Client: My target is Non-structural maintenance of chromosomes element 4, from Suillus, possibly just one domain. Where does my 78-residue minibinder sit?

Target: MFLCSVTQIHRIVCEEVIINLFNLVINPHSFGQSVENIYYLTFLINDGVCGMDFTEEGEPVICDSVVCLESCLDDGSRGIDNNCQQMLEFDMATWRRAIEVFNITHSVIPHRL

Starting binder: ETKRKRVTLALDPEEYDENSIKVYDENGEVMYARVISEEEFEELKKNGIPVIELEYDENDDEIILRSATFYFNIPKLQ

Modelled complex:
């Protein structure tokens, strides 16, 4: 279950090259599955398989590690000598607002029954 | 009665133990979380392993998820 879901998320990110965080993880039919999707994604980010960055407009994006190397947050520091710990809050209000703002009608990560 | 618990997600039923809880969202979707101690939570964060603080309401023996706060590391890419 965990390995299959992580592999599918990684495949999606590779195919899209760069994808908005909310477009990737939001399941408009399930807040709980959206939480699970984020959890899977945090492992990919933590392992360096995917990168997380922000556009100049402040939009959070998820990218394949190759793309992140070209436009990453790296401020001249090479090697993982000082990981940047992150905290992401995700509540029902944010979930509803993201669906509306980004007009999310489909789960990019497939809805599970 | 909003409550908080430190967890990891238990996505397979075979991974459930005595510390596991069943959590519902507003849509009736269920997920399973493994409650962890403050000591384990801090150790996992120190090692860069993703952990969550769930905020939930209890209503007639049901745990209703309100929010999740994810703690994880973004390694600097080379």
């Amino acid at each position: 279950m965990f390995l299959c879901s992580v592999t599918q998320i990684h495949r999606i990110v590779c195919e899209e090259v760069i994808i908005n965080l909310f477009n990737l993880v939001i399941n408009p039919h399930s807040f709980g599955q959206s939480v699970e999707n984020i959890y899977y994604l945090t492992f990919l980010i933590n392992d360096g398989v995917c990168g997380m960055d922000f556009t100049e407009e402040g939009e959070p994006v998820i990218c394949d590690s190759v793309v992140c190397l070209e436009s990453c947050l790296d401020d001249g520091s090479r090697g993982i000598d000082n990981n940047c710990q992150q905290m992401l809050e995700f509540d029902m209000a944010t979930w509803r607002r993201a669906i509306e703002v980004f007009n999310i009608t489909h789960s990019v990560i497939p809805h599970r029954l | 009665e909003t409550k908080r618990k430190r967890v990891t997600l238990a996505l397979d039923p075979e991974e459930y133990d005595e510390n596991s809880i069943k959590v519902y969202d507003e849509n009736g979707e269920v997920m399973y979380a493994r409650v962890i101690s403050e000591e384990e939570f801090e150790e996992l964060k120190k090692n860069g392993i993703p952990v969550i603080e769930l905020e939930y309401d209890e209503n007639d023996d049901e745990i209703i998820l309100r929010s999740a706060t994810f703690y994880f590391n973004i390694p600097k890419l080379q």

Consultant: Against the target's helical stretch from Phe31 to Asn46, with the binder's last strand pairing along target residues Cys84 to Met92. All structures and outcomes here come from computer prediction, not laboratory measurement.

Client: What do the binder swaps p.Leu9Arg, p.Asp25Leu, p.Phe70Leu and p.Tyr71Phe do together?

Consultant: They are predicted to weaken binding. Leu25, in the second strand, cannot make aspartate's hydrogen bonds to target Ser30, Phe31 and Gly32. In the pairing strand, Leu70 loses target Val35, Thr42 and some Leu88 contact.

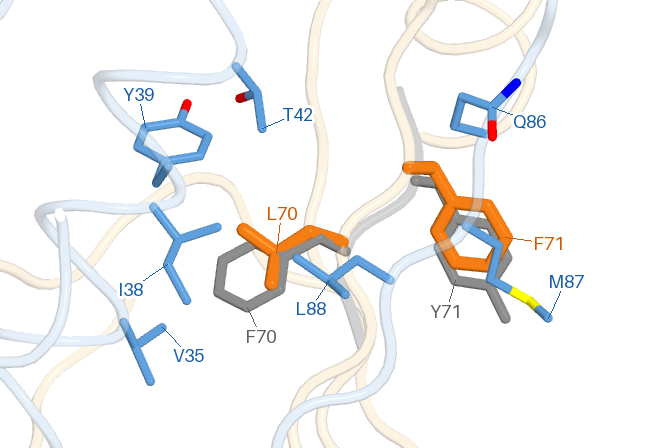
Swaps p.Phe70Leu and p.Tyr71Phe near target Val35, Tyr39 and Met87, with old side chains gray, new ones orange and target residues blue. The close-ups each come from a single predicted structure, whose polar contacts are dashed; only those that persist from model to model count as bonds in the text.

Client: And p.Phe72Thr with p.Ile74Val, further along that strand?

Consultant: This mutant ranks lower than the start. Both smaller side chains leave target Met52 and Gln86, and the backbone pairing shifts. Hydrophobic bulk may anchor this end.

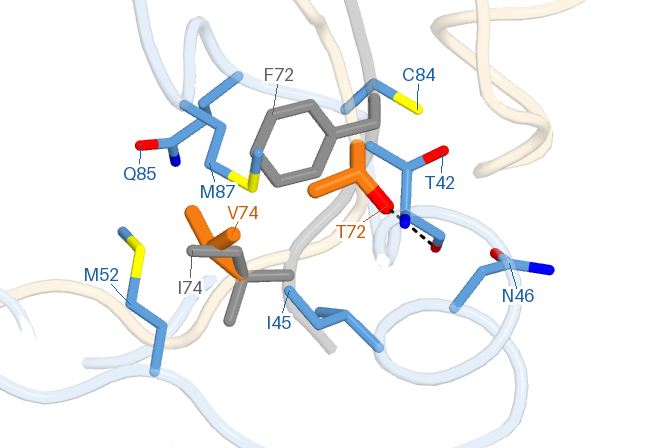
Swaps p.Phe72Thr and p.Ile74Val near target Thr42, Ile45 and Met52.

Client: What about p.Asn27Ser, p.Glu29Asn, p.Arg66Leu and p.Asn73Thr?

Consultant: The modelled interaction gets stronger, making this the best design so far, and all four carry forward. Third-strand Asn29 adds hydrogen bonds to target His29 and Ser30, while Ser27 loosens its hold on His29. Leu66 and Thr73 preserve the earlier contacts. The new bonds may help, but no swap is isolated.

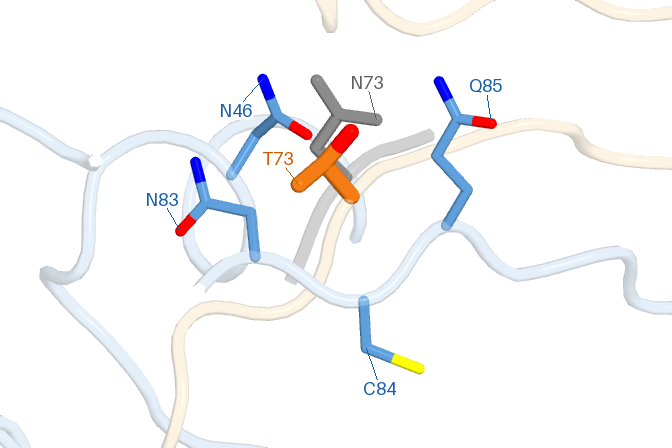
Swap p.Asn73Thr near target Asn83 and Gln85.

Client: On that design, p.Leu9Phe, p.Met31Phe, p.Thr73Arg and p.Leu77Ile?

Consultant: They come out behind in the prediction. The binder's third-strand Phe31 loses methionine's contact with target Val35, and Arg73 gives up target Asn83. New contacts, Phe9 with target Val35 and Ile77 with target Leu73, apparently don't compensate.

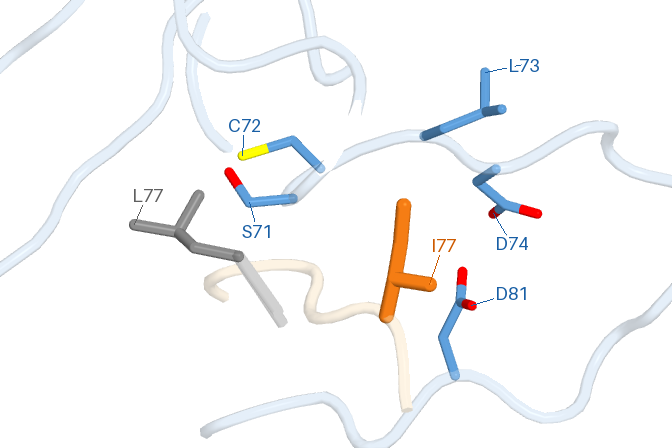
Swap p.Leu77Ile near target Leu73, with the old binder overlaid on the new pose.

Client: How about two loop swaps, p.Ile63Pro and p.Leu77Asn?

Consultant: These are predicted to strengthen binding, so both join the best design so far. The contacts don't explain it: position 63 has no lasting partner either way, and position 77 merely grazes the target. Proline might stiffen its loop.

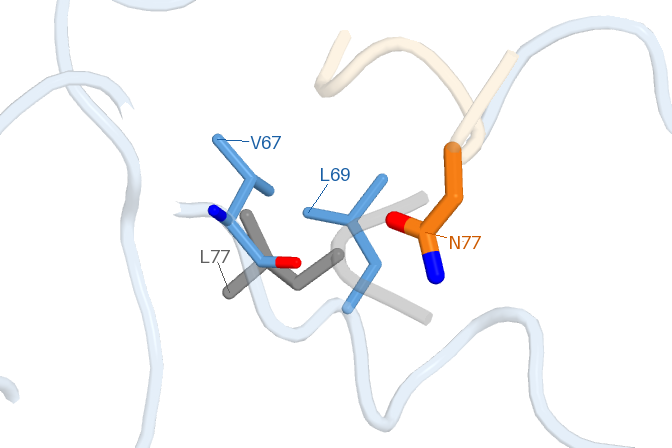
Swap p.Leu77Asn near target Val67 and Leu69, with the old binder overlaid on the new pose.

Client: From there, p.Leu11Phe, p.Glu26Met, p.Ser67Gln and p.Thr69Pro?

Consultant: The mutant ranks far lower, with no reliable placement on the target. Methionine cannot replace loop residue Glu26's salt bridge to target Arg96. Proline may also distort the pairing strand, where Thr69 meets target Met87 and Glu89.

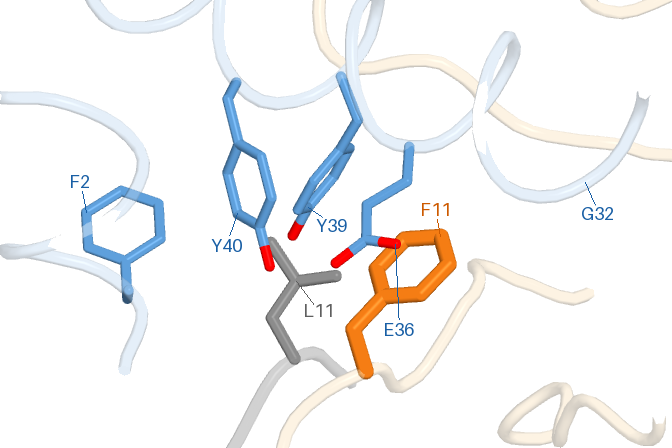
Swap p.Leu11Phe near target Phe2, Tyr39 and Tyr40.

Client: What happens with p.Leu9Met, p.Asp12Gln, p.Leu66Met and p.Thr73Ala?

Consultant: Predicted binding weakens. Met66 loses the backbone hydrogen bond to target Met92, and Ala73 loses target Asn83, perhaps loosening both ends of the pairing strand.

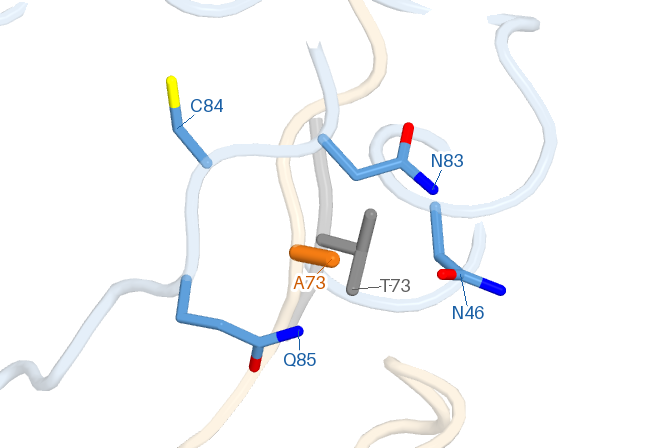
Swap p.Thr73Ala near target Asn83 and Cys84.

Client: And p.Pro50Tyr with p.Phe70Val?

Consultant: That pair ranks lower. Tyr50, in a loop, drops proline's contact with target Thr42. Val70 keeps its backbone bond and target Ile38, but seems too short for Val35 and Tyr39.

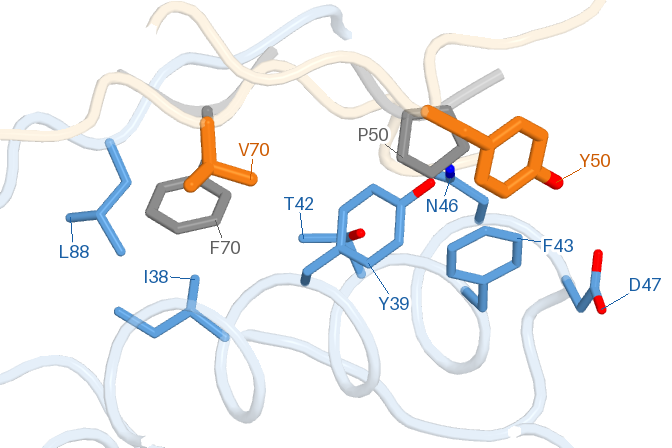
Swaps p.Phe70Val and p.Pro50Tyr near target Ile38, Tyr39 and Phe43.

Client: Suppose the loops take p.Pro50Arg and p.Pro75Lys?

Consultant: The modelled interaction gets much weaker. Both prolines rest against target Asn46; Arg50 leaves it and Lys75 only brushes it. The distant Glu26 salt bridge also goes, suggesting that flexible, charged replacements unsettle the whole fit.

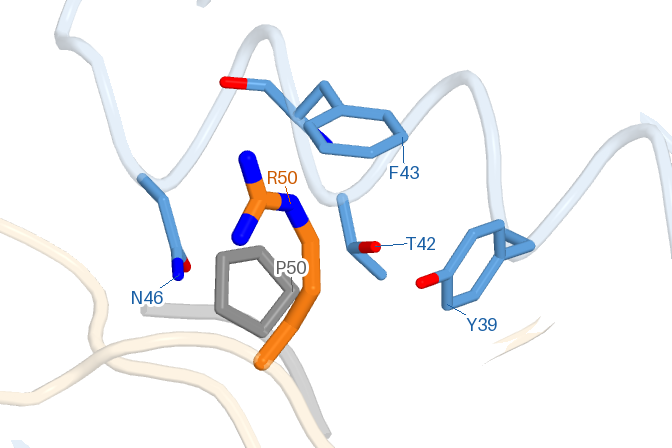
Swap p.Pro50Arg near target Tyr39, Phe43 and Asn46.

Client: What of p.Leu9Ile, p.Glu26Phe, p.Ile52Phe and p.Pro75Ala?

Consultant: They come out far behind in the prediction. Phe26 forfeits the salt bridge to target Arg96, Ala75 slackens against target Asn46, and the unchanged binder Leu11 loses its aromatic partners. The blame cannot be apportioned.

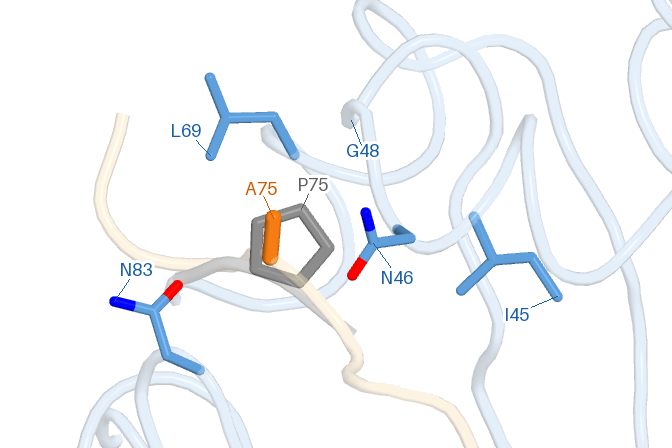
Swap p.Pro75Ala near target Ile45, Asn46 and Gly48.

Client: Then p.Asn29Glu, p.Ile52Leu, p.Ser67Gly and p.Phe70Glu?

Consultant: This combination is predicted to weaken binding. Glu29 loses the hydrogen bond to target Ser30, and Gly67 slips from target Asp91. Glu70 sheds target Val35 and Tyr39, placing a charge in a hydrophobic patch that probably disfavors it.

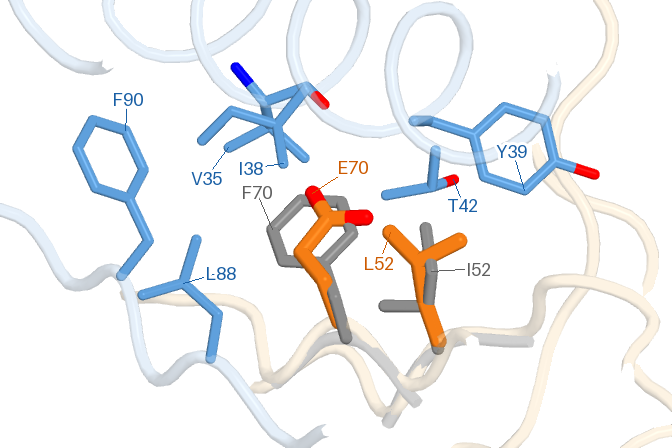
Swaps p.Phe70Glu and p.Ile52Leu near target Val35, Ile38 and Tyr39.

Client: How do p.Pro50Lys, p.Leu66Lys, p.Ala68Gly and p.Phe70His fare?

Consultant: They rank much lower, and the prediction yields no trustworthy complex. Glycine removes the methyl group facing target Val35, while histidine is smaller and more polar than Phe70. Either could undermine the pairing strand, as could the other swaps.

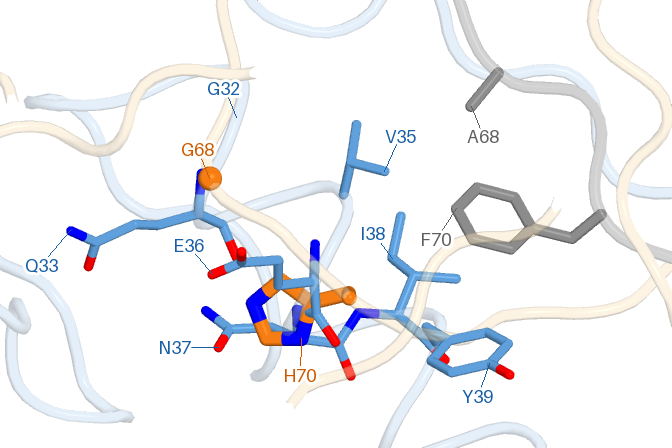
Swaps p.Phe70His and p.Ala68Gly near target Val35, Ile38 and Tyr39, with the mutant overlaid on the earlier pose.

Client: And the all-hydrophobic set p.Leu11Val, p.Leu65Met, p.Ala68Val and p.Ile74Val?

Consultant: The modelled interaction gets weaker. Val11, in a loop, no longer reaches target Phe2, Tyr39 or Tyr40. Met65 loses target Val35 and Val74 loses target Leu69, while Val68 keeps alanine's contacts. Reach seems to matter alongside hydrophobicity.

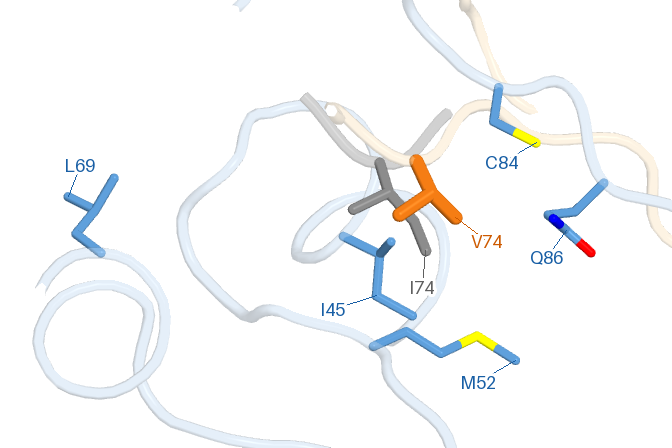
Swap p.Ile74Val near target Ile45, Met52 and Leu69.

Client: What about p.Leu65Lys with p.Phe72Met, both in the pairing strand?

Consultant: Predicted binding weakens sharply. Lys65 abandons target Phe31 and Val35, a nonpolar surface likely unsuited to its charge, and the neighboring backbone bond to target Met92 disappears. Met72 trades target Ile45 for Leu88.

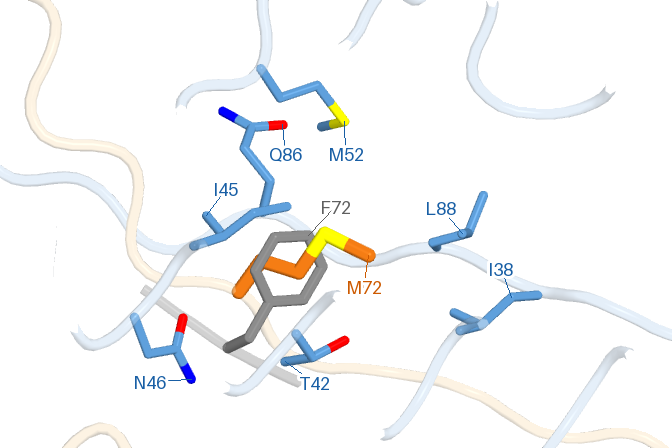
Swap p.Phe72Met near target Thr42, Ile45 and Leu88.

Client: And p.Asp12Phe, p.Lys45Gln, p.Pro50Phe and p.Ala68Tyr?

Consultant: This mutant ranks far lower, without a dependable docked structure. Ala68 sits between target Val35 and Phe90, so tyrosine may be too large, though the other swaps cloud that inference.

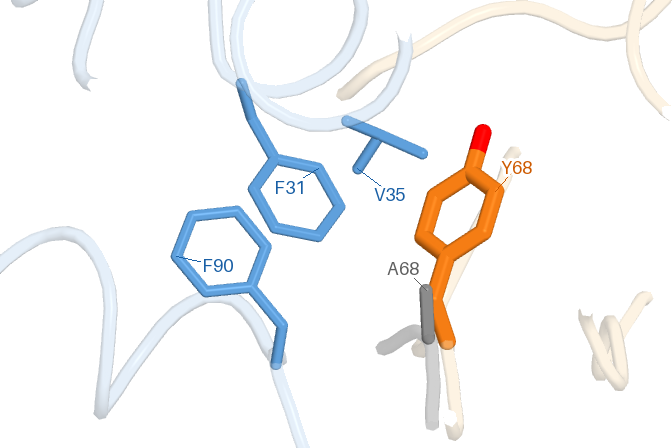
Swap p.Ala68Tyr near target Phe31, Val35 and Phe90.

Client: What do p.Ala68Met and p.Thr69Ser do?

Consultant: They fall far behind in the prediction. Met68 retains alanine's partners and Ser69 loses target Glu89. Elsewhere, binder Asp25 loses hydrogen bonds to target Ser30 and Phe31, so the longer methionine may push that region away.

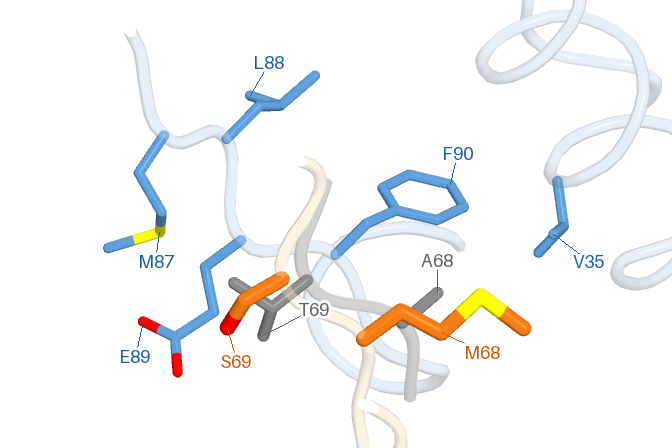
Swaps p.Ala68Met and p.Thr69Ser near target Val35, Met87 and Glu89.

Client: And p.Leu9Phe with p.Asp12Glu?

Consultant: The mutant ranks lower. Glu12 gains a hydrogen bond to target Met1, but first-strand Phe9 loses target Glu36, and binder Leu11 loses target Tyr39. The ring may crowd its neighbor.

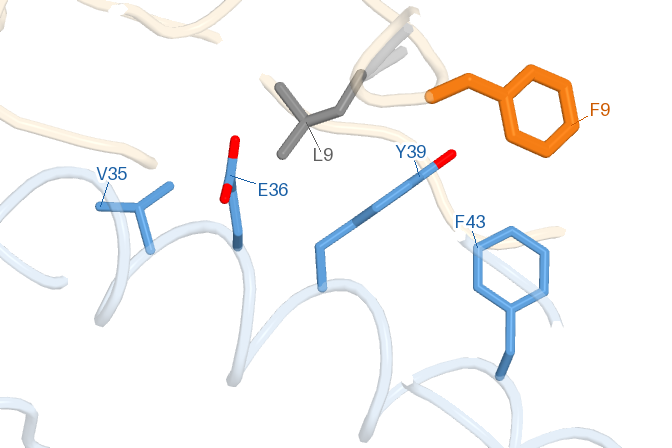
Swap p.Leu9Phe near target Glu36, Tyr39 and Phe43.

Client: Which design is best overall?

Consultant: The one carrying p.Asn27Ser, p.Glu29Asn, p.Ile63Pro, p.Arg66Leu, p.Asn73Thr and p.Leu77Asn. It ranks far higher than the start, with a confidently predicted interface.

Final binder: ETKRKRVTLALDPEEYDENSIKVYDESGNVMYARVISEEEFEELKKNGIPVIELEYDENDDEPILLSATFYFTIPKNQ

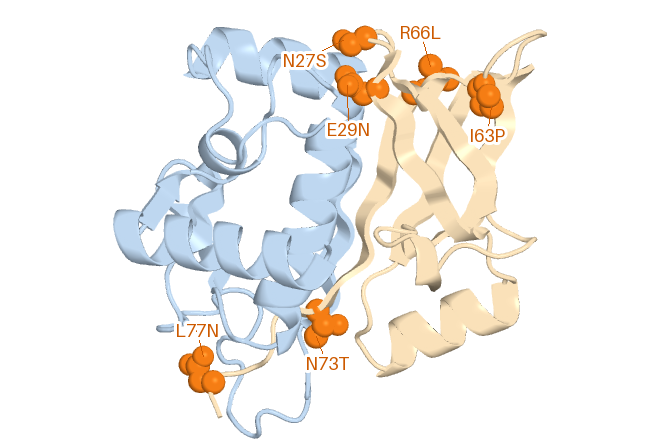
The whole final complex, target pale blue and binder pale orange, with side chains differing from the start as orange spheres.

Client: So what does this target want?

Consultant: The predictions favor an intact strand paired with target Cys84 to Met92, presenting hydrophobic binder side chains: Leu65 toward target Phe31, small Ala68 toward Val35, aromatic Phe70 toward Ile38 and Tyr39, and Phe72 and Ile74 toward Ile45 and Met52.

Around that strand, they favor binder Leu9 and Leu11 against target Tyr39, and prolines 50 and 75 beside target Asn46. At the polar edge, binder Asp25 and Asn29 hydrogen-bond to target Ser30, and binder Glu26 pairs with target Arg96.

They disfavor charge at binder positions 65 and 70, long side chains at 68, and shrinking the hydrophobic anchors. Because the swaps come in groups, each single-position preference remains an inference.